The target is a bacterial relaxase.

Target sequence: MTYNLIERIENLRKNDKNKSCAAVVRYLRNEKHIKVNTSEFSLFARGTYDPPKSELVLSEADKLVTRWEHEAKYDTERNGSVTA

Starting minibinder sequence: MSKLAKKLKKYEKKVENANPEKLIELSLKFLEELLDDLNIEDYTEEEQQYVAKILAAKDKLEKTRDLKYIKEAVKLIEKLIKVKEKREKEENN

This is the structural model for those sequences.
Amino acid sequence: MTYNLIERIENLRKNDKNKSCAAVVRYLRNEKHIKVNTSEFSLFARGTYDPPKSELVLSEADKLVTRWEHEAKYDTERNGSVTA
Amino acid sequence: MSKLAKKLKKYEKKVENANPEKLIELSLKFLEELLDDLNIEDYTEEEQQYVAKILAAKDKLEKTRDLKYIKEAVKLIEKLIKVKEKREKEENN
Repeated sequence: MTYNLIERIENLRKNDKNKSCAAVVRYLRNEKHIKVNTSEFSLFARGTYDPPKSELVLSEADKLVTRWEHEAKYDTERNGSVTA
Repeated sequence: MSKLAKKLKKYEKKVENANPEKLIELSLKFLEELLDDLNIEDYTEEEQQYVAKILAAKDKLEKTRDLKYIKEAVKLIEKLIKVKEKREKEENN
């Protein structure tokens, strides 16, 4: 689940430009008070660099992205299909 | 000259005469800003591995404050620049 976060965020961005890796990083910093930069998040999400701090970063990112996906699915079902 | 090469050159001028403590602080700031500004989504696996090594060197510099990790980080950045420049030339041919 968490190792494909980049792909999930890219899919969300197709329909909402505000849904980006940068937006996830800003959320983690500002709302969850987790010190992380964009390269760290990307490397953690890809599995390329896996220090102990990556577990919390990926867990909280997964929660946010899951919420975003639920919001997008609900909007699509109410308003018809979103063009791919 | 690539954007990354320009950033490295600017950093090198900024630290040219810094004492060791100032050098560490400027280097940590440079590395943090660099790593936050990179968009590695389009990087190859090799390029991403260099970014991971740069990040590891930054973490070691922060933890140990040993100047050798500055040299290591700069060397890795230079390698990343060369790999990216080579790939971009091949893609334009």

All structures and effects on binding described here come from a structure prediction model, so they are plausible estimates and have not been measured.

The first mutant changes L to F at position 38 and scores about level with the starting design, which remains the template. Binder L38 lies in a loop and only grazes target T38 and S39, as does the phenylalanine that replaces it, so the larger ring appears to find no extra surface to cover. Elsewhere, the salt bridge from binder E41 to target R46 disappears at no evident net cost.

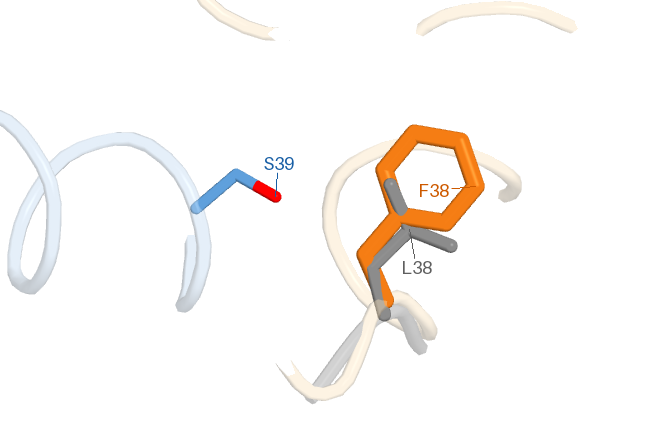
L to F at position 38 beside target S39, with the old side chain in gray, the new one in orange and target residues in blue. Each close-up shows one of several predicted models, with close polar atoms joined by dashes; only those that persist from model to model count as bonds in the text.

With L to I at position 55, the modelled interface improves, and this mutant becomes the template. In helix 3 of the binder, L55 rests against target E40 and Y49; I55 keeps both and also reaches S39. Binder Q48 and V51 now lie against target L43, and Q48 gains a hydrogen bond to target T48. In exchange, binder E41 gives up its bonds to target S42 and R46, and binder A56 eases away from Y49. Isoleucine is as hydrophobic as leucine but branches closer to the backbone, a shape that may seat the helix better on this partly nonpolar surface.

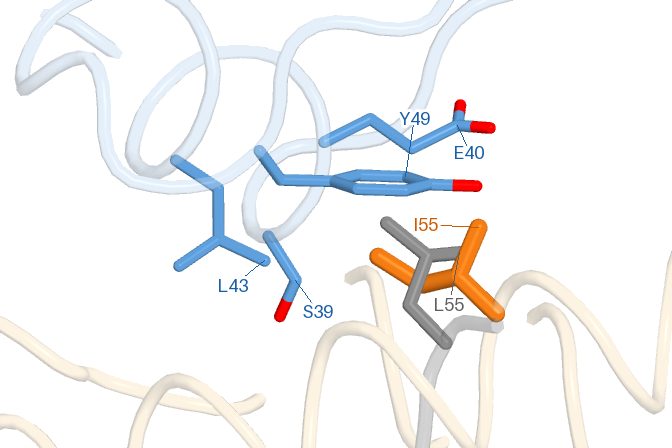
L to I at position 55, with target S39, E40, L43 and Y49.

Combining E to S at position 32, L to Q at position 35 and K to Q at position 58 gives a large predicted loss. In the template, helix 2 of the binder uses E32 for a salt bridge to target R29 and a hydrogen bond to N37, while L35 lies against target S39 and bonds to it through the backbone. Binder K58, in helix 3, sits near the like charge of target K35. The mutant cannot be placed reliably on the target. Shortening residue 32 and making residue 35 polar could outweigh any relief of charge repulsion, but the effects cannot be separated.

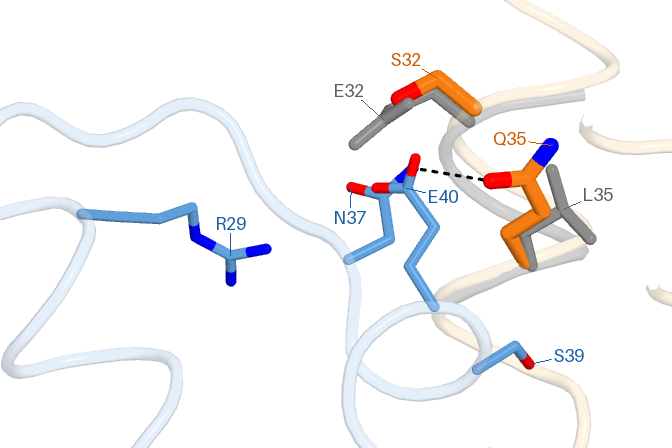
L to Q at position 35 and E to S at position 32, with target R29, N37, S39 and E40.

Changing L to S at position 38 makes the modelled interaction weaker, and the template is kept. Both side chains only brush target T38 and S39, so the contacts do not explain the decline. Since phenylalanine is tolerated here, hydrophobic bulk may help support the binder's own loop.

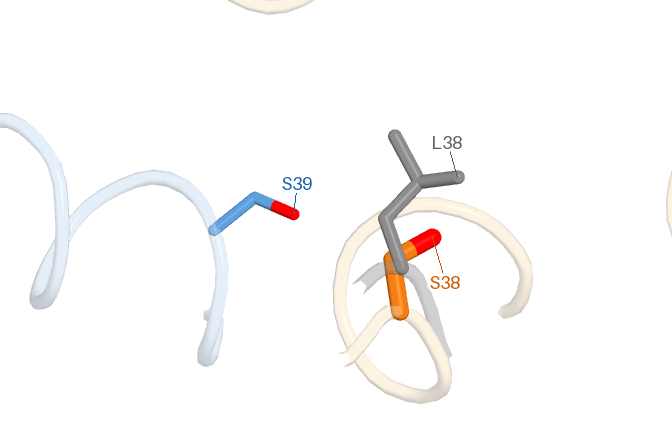
L to S at position 38, beside target S39.

A mutant carrying L to I at position 38, E to M at position 41 and E to D at position 45 scores far below the template. Binder residue 38 stays at the fringe of the interface. In the same loop, M41 removes a negative charge near target E10 but makes no lasting contact. In helix 3, a glancing contact from E45 to target T48 gives way to an equally faint one from D45 to R46, and binder Q48 gains a hydrogen bond to R46. These modest shifts do not account for so large a drop, and no single mutation can be blamed.

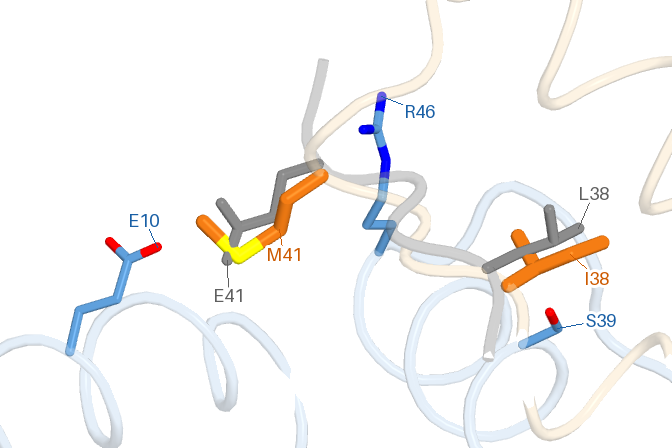
E to M at position 41 and L to I at position 38, with target E10, S39 and R46.

When E to H at position 32 is joined by A to S at position 56 and D to N at position 59, the modelled interface deteriorates sharply. No dependable binding arrangement emerges. Histidine lacks the negative charge with which binder E32 pairs with target R29, and serine puts a polar group where A56 skims the ring of target Y49. Either might contribute. Asparagine removes the charge of binder D59 from beside target E40, but any benefit is hidden in this combination.

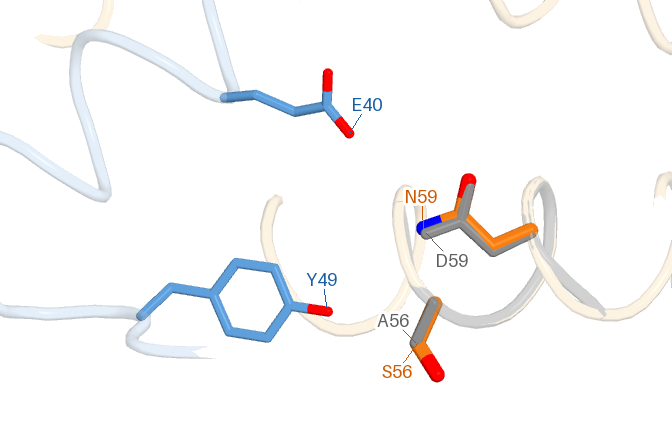
D to N at position 59 and A to S at position 56, with the mutant overlaid on the template's pose beside target E40 and Y49.

The mutation L to V at position 35 produces a large predicted loss. Binder V35 retains a backbone hydrogen bond to target S39 but loses leucine's close packing and the bond joining the two main chains. Next door, binder D36 loses its salt bridge to target R29 and its hydrogen bonds with T38. New contacts from binder L38 to target S39, and from binder I40 to S39 and R46, do not compensate. Valine is shorter and less suited to a helix, and it may shift the end of helix 2 out of position.

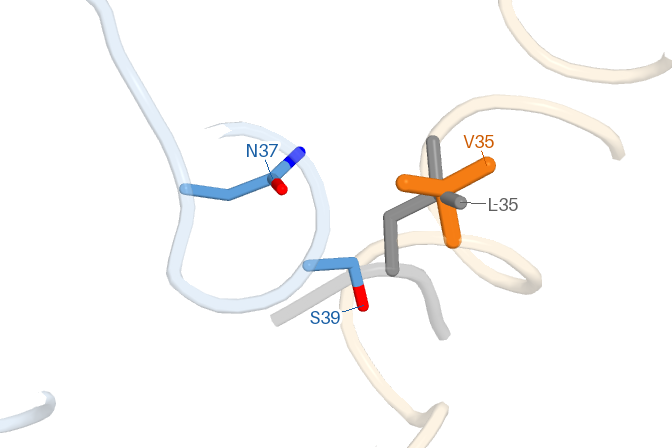
L to V at position 35, with target N37 and S39.

Replacing L with S at position 35 scores below the template, though by less than valine does. Binder S35 hydrogen-bonds to target N37 and keeps a backbone bond to S39, but the packing and the link between main chains are again lost. Binder D36 gains a hydrogen bond to N37 while losing its packing there, its salt bridge to R29 and its backbone bond to T38. Binder L38 and I40 pick up contacts with S39. The added polar bonds may soften the loss of leucine without making up for it.

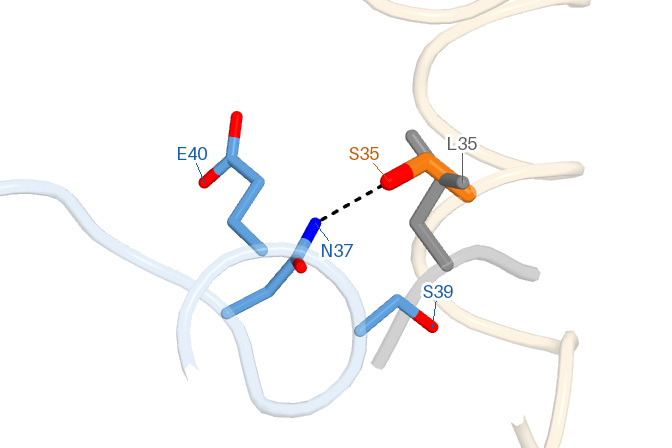
L to S at position 35, with target N37, S39 and E40.

With L to F at position 35, the modelled interaction gets much weaker. The prediction no longer settles on a pose, so the contacts of binder L35 with target S39 have no counterpart to inspect. Hydrophobicity alone seems insufficient here, and a rigid ring may be too bulky for a spot where the backbones approach closely.

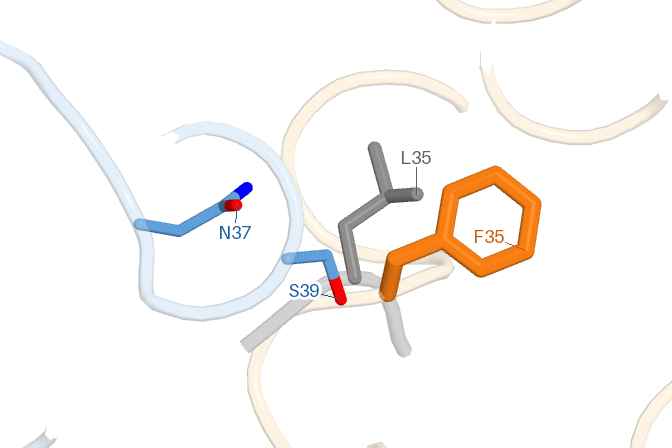
L to F at position 35, with target N37 and S39.

The single mutation E to L at position 32 scores far below the template. Binder E32 bonds to both target R29 and N37, whereas L32 holds no consistent contact with the target. Binder I40 gains some packing against target S39, to little effect. This part of the target appears to need a polar partner, and the leucine side chain can neither pair with a charge nor form a hydrogen bond.

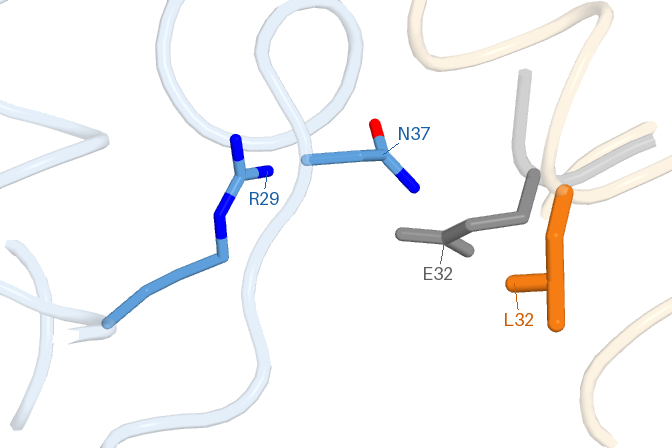
E to L at position 32, with target R29 and N37.

For L to Y at position 35, the predicted loss is large. As with phenylalanine, the binder has no well-defined placement to compare with the fit of L35 against target S39, and the added hydroxyl offers no rescue. With both smaller and aromatic residues faring worse, leucine's particular size and shape seem to matter.

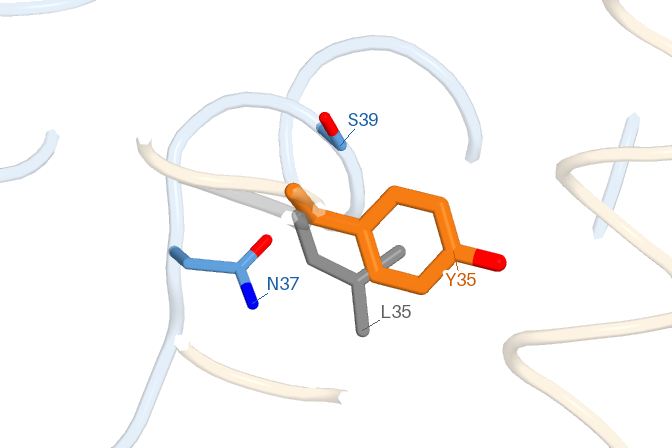
L to Y at position 35, with target N37 and S39.

Changing A to I at position 56 makes the modelled interaction stronger, and the mutant is adopted as the template. Binder A56, in helix 3, hardly reaches target Y49, while I56 sits firmly against it. Binder I55 relinquishes its own contact with that tyrosine, and binder Q48 adds packing against target T48. The larger aliphatic side chain probably covers aromatic surface that alanine's methyl group leaves exposed.

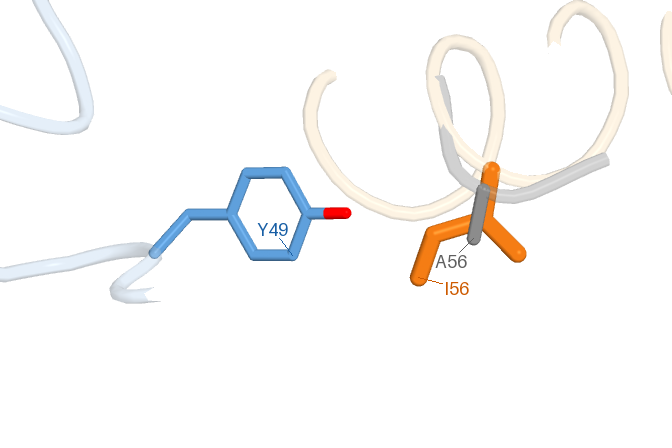
A to I at position 56, beside target Y49.

Together, E to N at position 32, K to R at position 58 and E to K at position 78 give a predicted gain, and all three pass into the template. In the preceding template, binder E32 has only marginal contact with target R29 and N37; N32 bonds to N37 through both side chain and backbone. Binder K58 sits near the like charge of target K35, whereas R58 forms a salt bridge with target E40 and a hydrogen bond to N37, although it approaches the positive K53. Residue 78, in helix 4, has no persistent target contact in either form.

Around these sites, binder L35 moves its packing from target S39 to N37, D36 trades its backbone bond to T38 for a bond to N37, and I55 shifts from S39 back to Y49. The richer bonding around target N37 and E40 is a plausible source of the gain, but no mutation is tested alone.

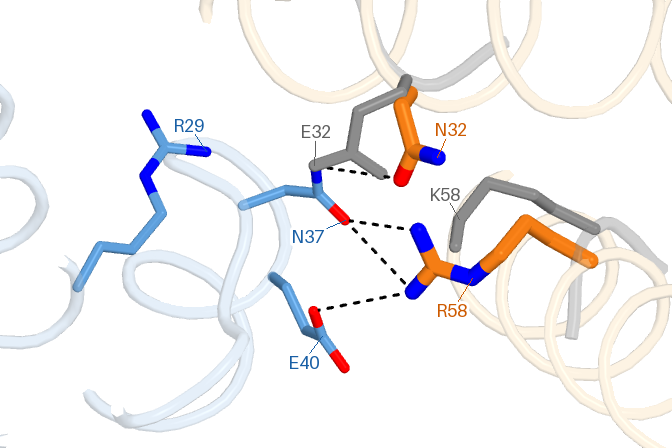
K to R at position 58 and E to N at position 32, with target R29, N37 and E40.

The modelled interface deteriorates severely with D to T at position 36, L to R at position 38 and A to P at position 52. The mutant has no trustworthy pose. In the template, binder D36 forms a salt bridge with target R29 and hydrogen bonds to N37 and the backbone of T38, a network that short, neutral threonine is unlikely to reproduce. Proline may distort helix 3 where binder A52 meets target Y49, and arginine puts a charge in place of the loop leucine that skims target S39. Any of these could contribute.

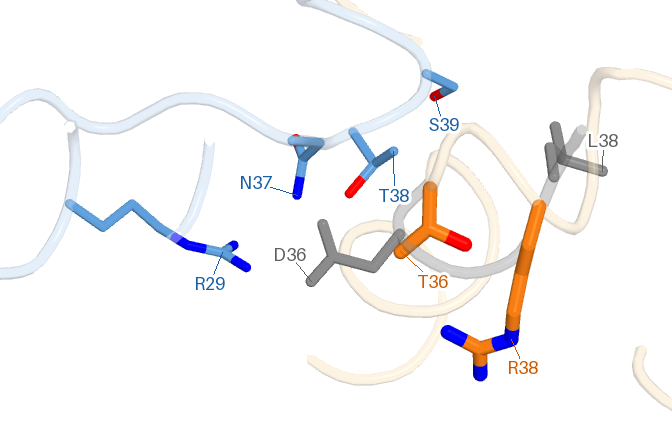
D to T at position 36 and L to R at position 38, with the mutant overlaid on the template's pose beside target R29, N37, T38 and S39.

Introducing K to E at position 22, I to V at position 40 and E to A at position 90 leaves the modelled interaction essentially unchanged, and the template stands. Binder residues 22 and 90, in helices 2 and 4, make no regular contact with the target before or after. In the loop, binder I40 nestles against target S39, S42, L43 and R46, which the shorter V40 only just reaches.

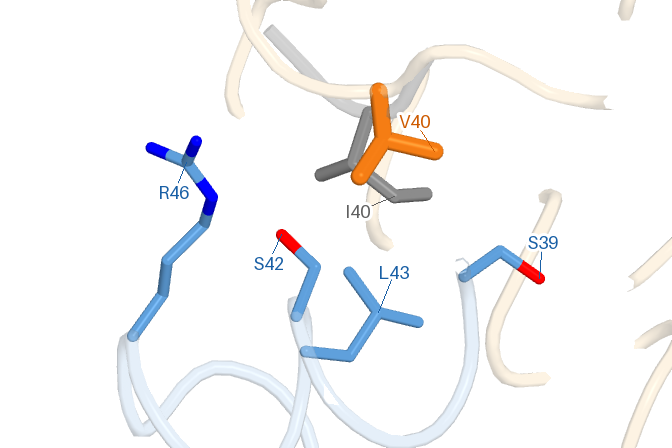
I to V at position 40, with target S39, S42, L43 and R46.

On its own, I to V at position 40 scores on a par with the template and is not carried forward. The same contacts with target S39, S42, L43 and R46 loosen, which suggests that isoleucine's extra carbon contributes little. It also makes it unlikely that the mutations at positions 22 and 90 mask a penalty in the previous mutant.

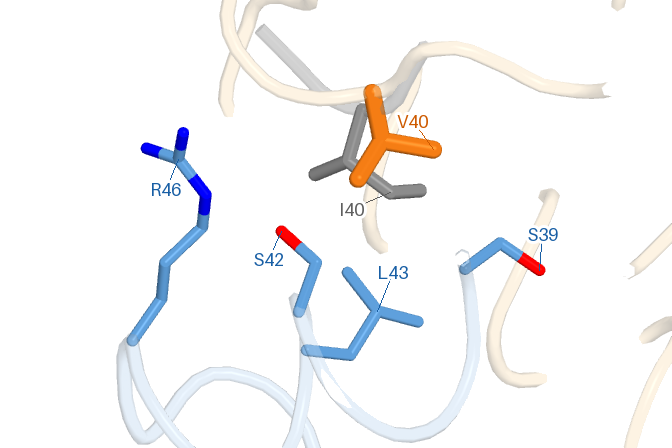
I to V at position 40 as a single mutation, with target S39, S42, L43 and R46.

A mutant with N to W at position 32, L to A at position 38 and Q to A at position 49 shows a large predicted loss. Binder W32 spreads over target K35, V36 and N37 and keeps the backbone bond to N37, but loses asparagine's side-chain bond. Binder A38 stays marginal to target S39, and A49 drops the faint contact of Q49 with target T48. Binder L35 regains packing against S39, while Q48 loses its hydrogen bond to T48 and I55 its contact with target Y49. The loss fits a preference for a polar residue at 32 and for hydrophobic bulk at 38, although the causes are not isolated.

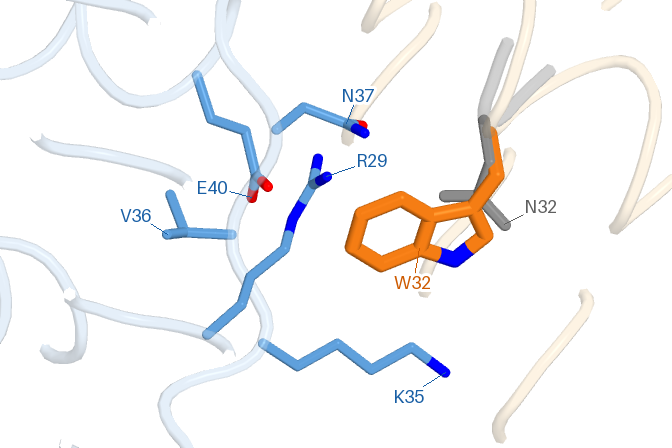
N to W at position 32, with target R29, K35, V36, N37 and E40.

The best design overall carries E to N at position 32, L to I at 55, A to I at 56, K to R at 58 and E to K at 78. It scores far above the starting design, and its interface is predicted with confidence.

Final sequence: MSKLAKKLKKYEKKVENANPEKLIELSLKFLNELLDDLNIEDYTEEEQQYVAKIIIARDKLEKTRDLKYIKEAVKLIKKLIKVKEKREKEENN

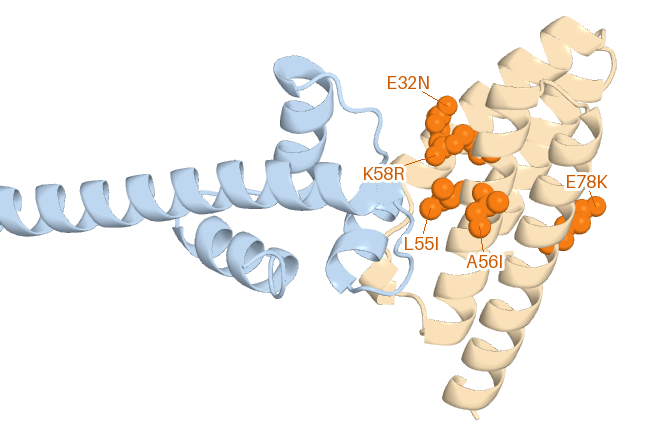
The final complex, with the target in pale blue, the binder in pale orange and side chains that differ from the start as orange spheres.

The predictions favor a binder that meets target R29, N37, T38 and S39 with a closely fitted, largely polar helix 2. Leucine at binder position 35 outperforms every replacement tried, and its backbone bonds to target S39. Aspartate at 36 pairs with R29 and bonds to N37 and T38. Position 32 suits a side chain that can hydrogen-bond to N37, with asparagine in the best design. Small or aromatic residues at 35 and bulky hydrophobic ones at 32 are best avoided.

Along helix 3, the predictions favor aliphatic packing against target L43 and Y49, with isoleucine at both 55 and 56, supported by V51 and A52. Binder Q48 bonds to target T48, R58 engages target E40 and N37, and E62 pairs with target K35. Proline within this helix is a likely hazard, though it is tested only in combination. The connecting loop is more forgiving, accepting isoleucine or valine at 40 and leucine or phenylalanine at 38, but serine at 38 weakens the modelled interaction.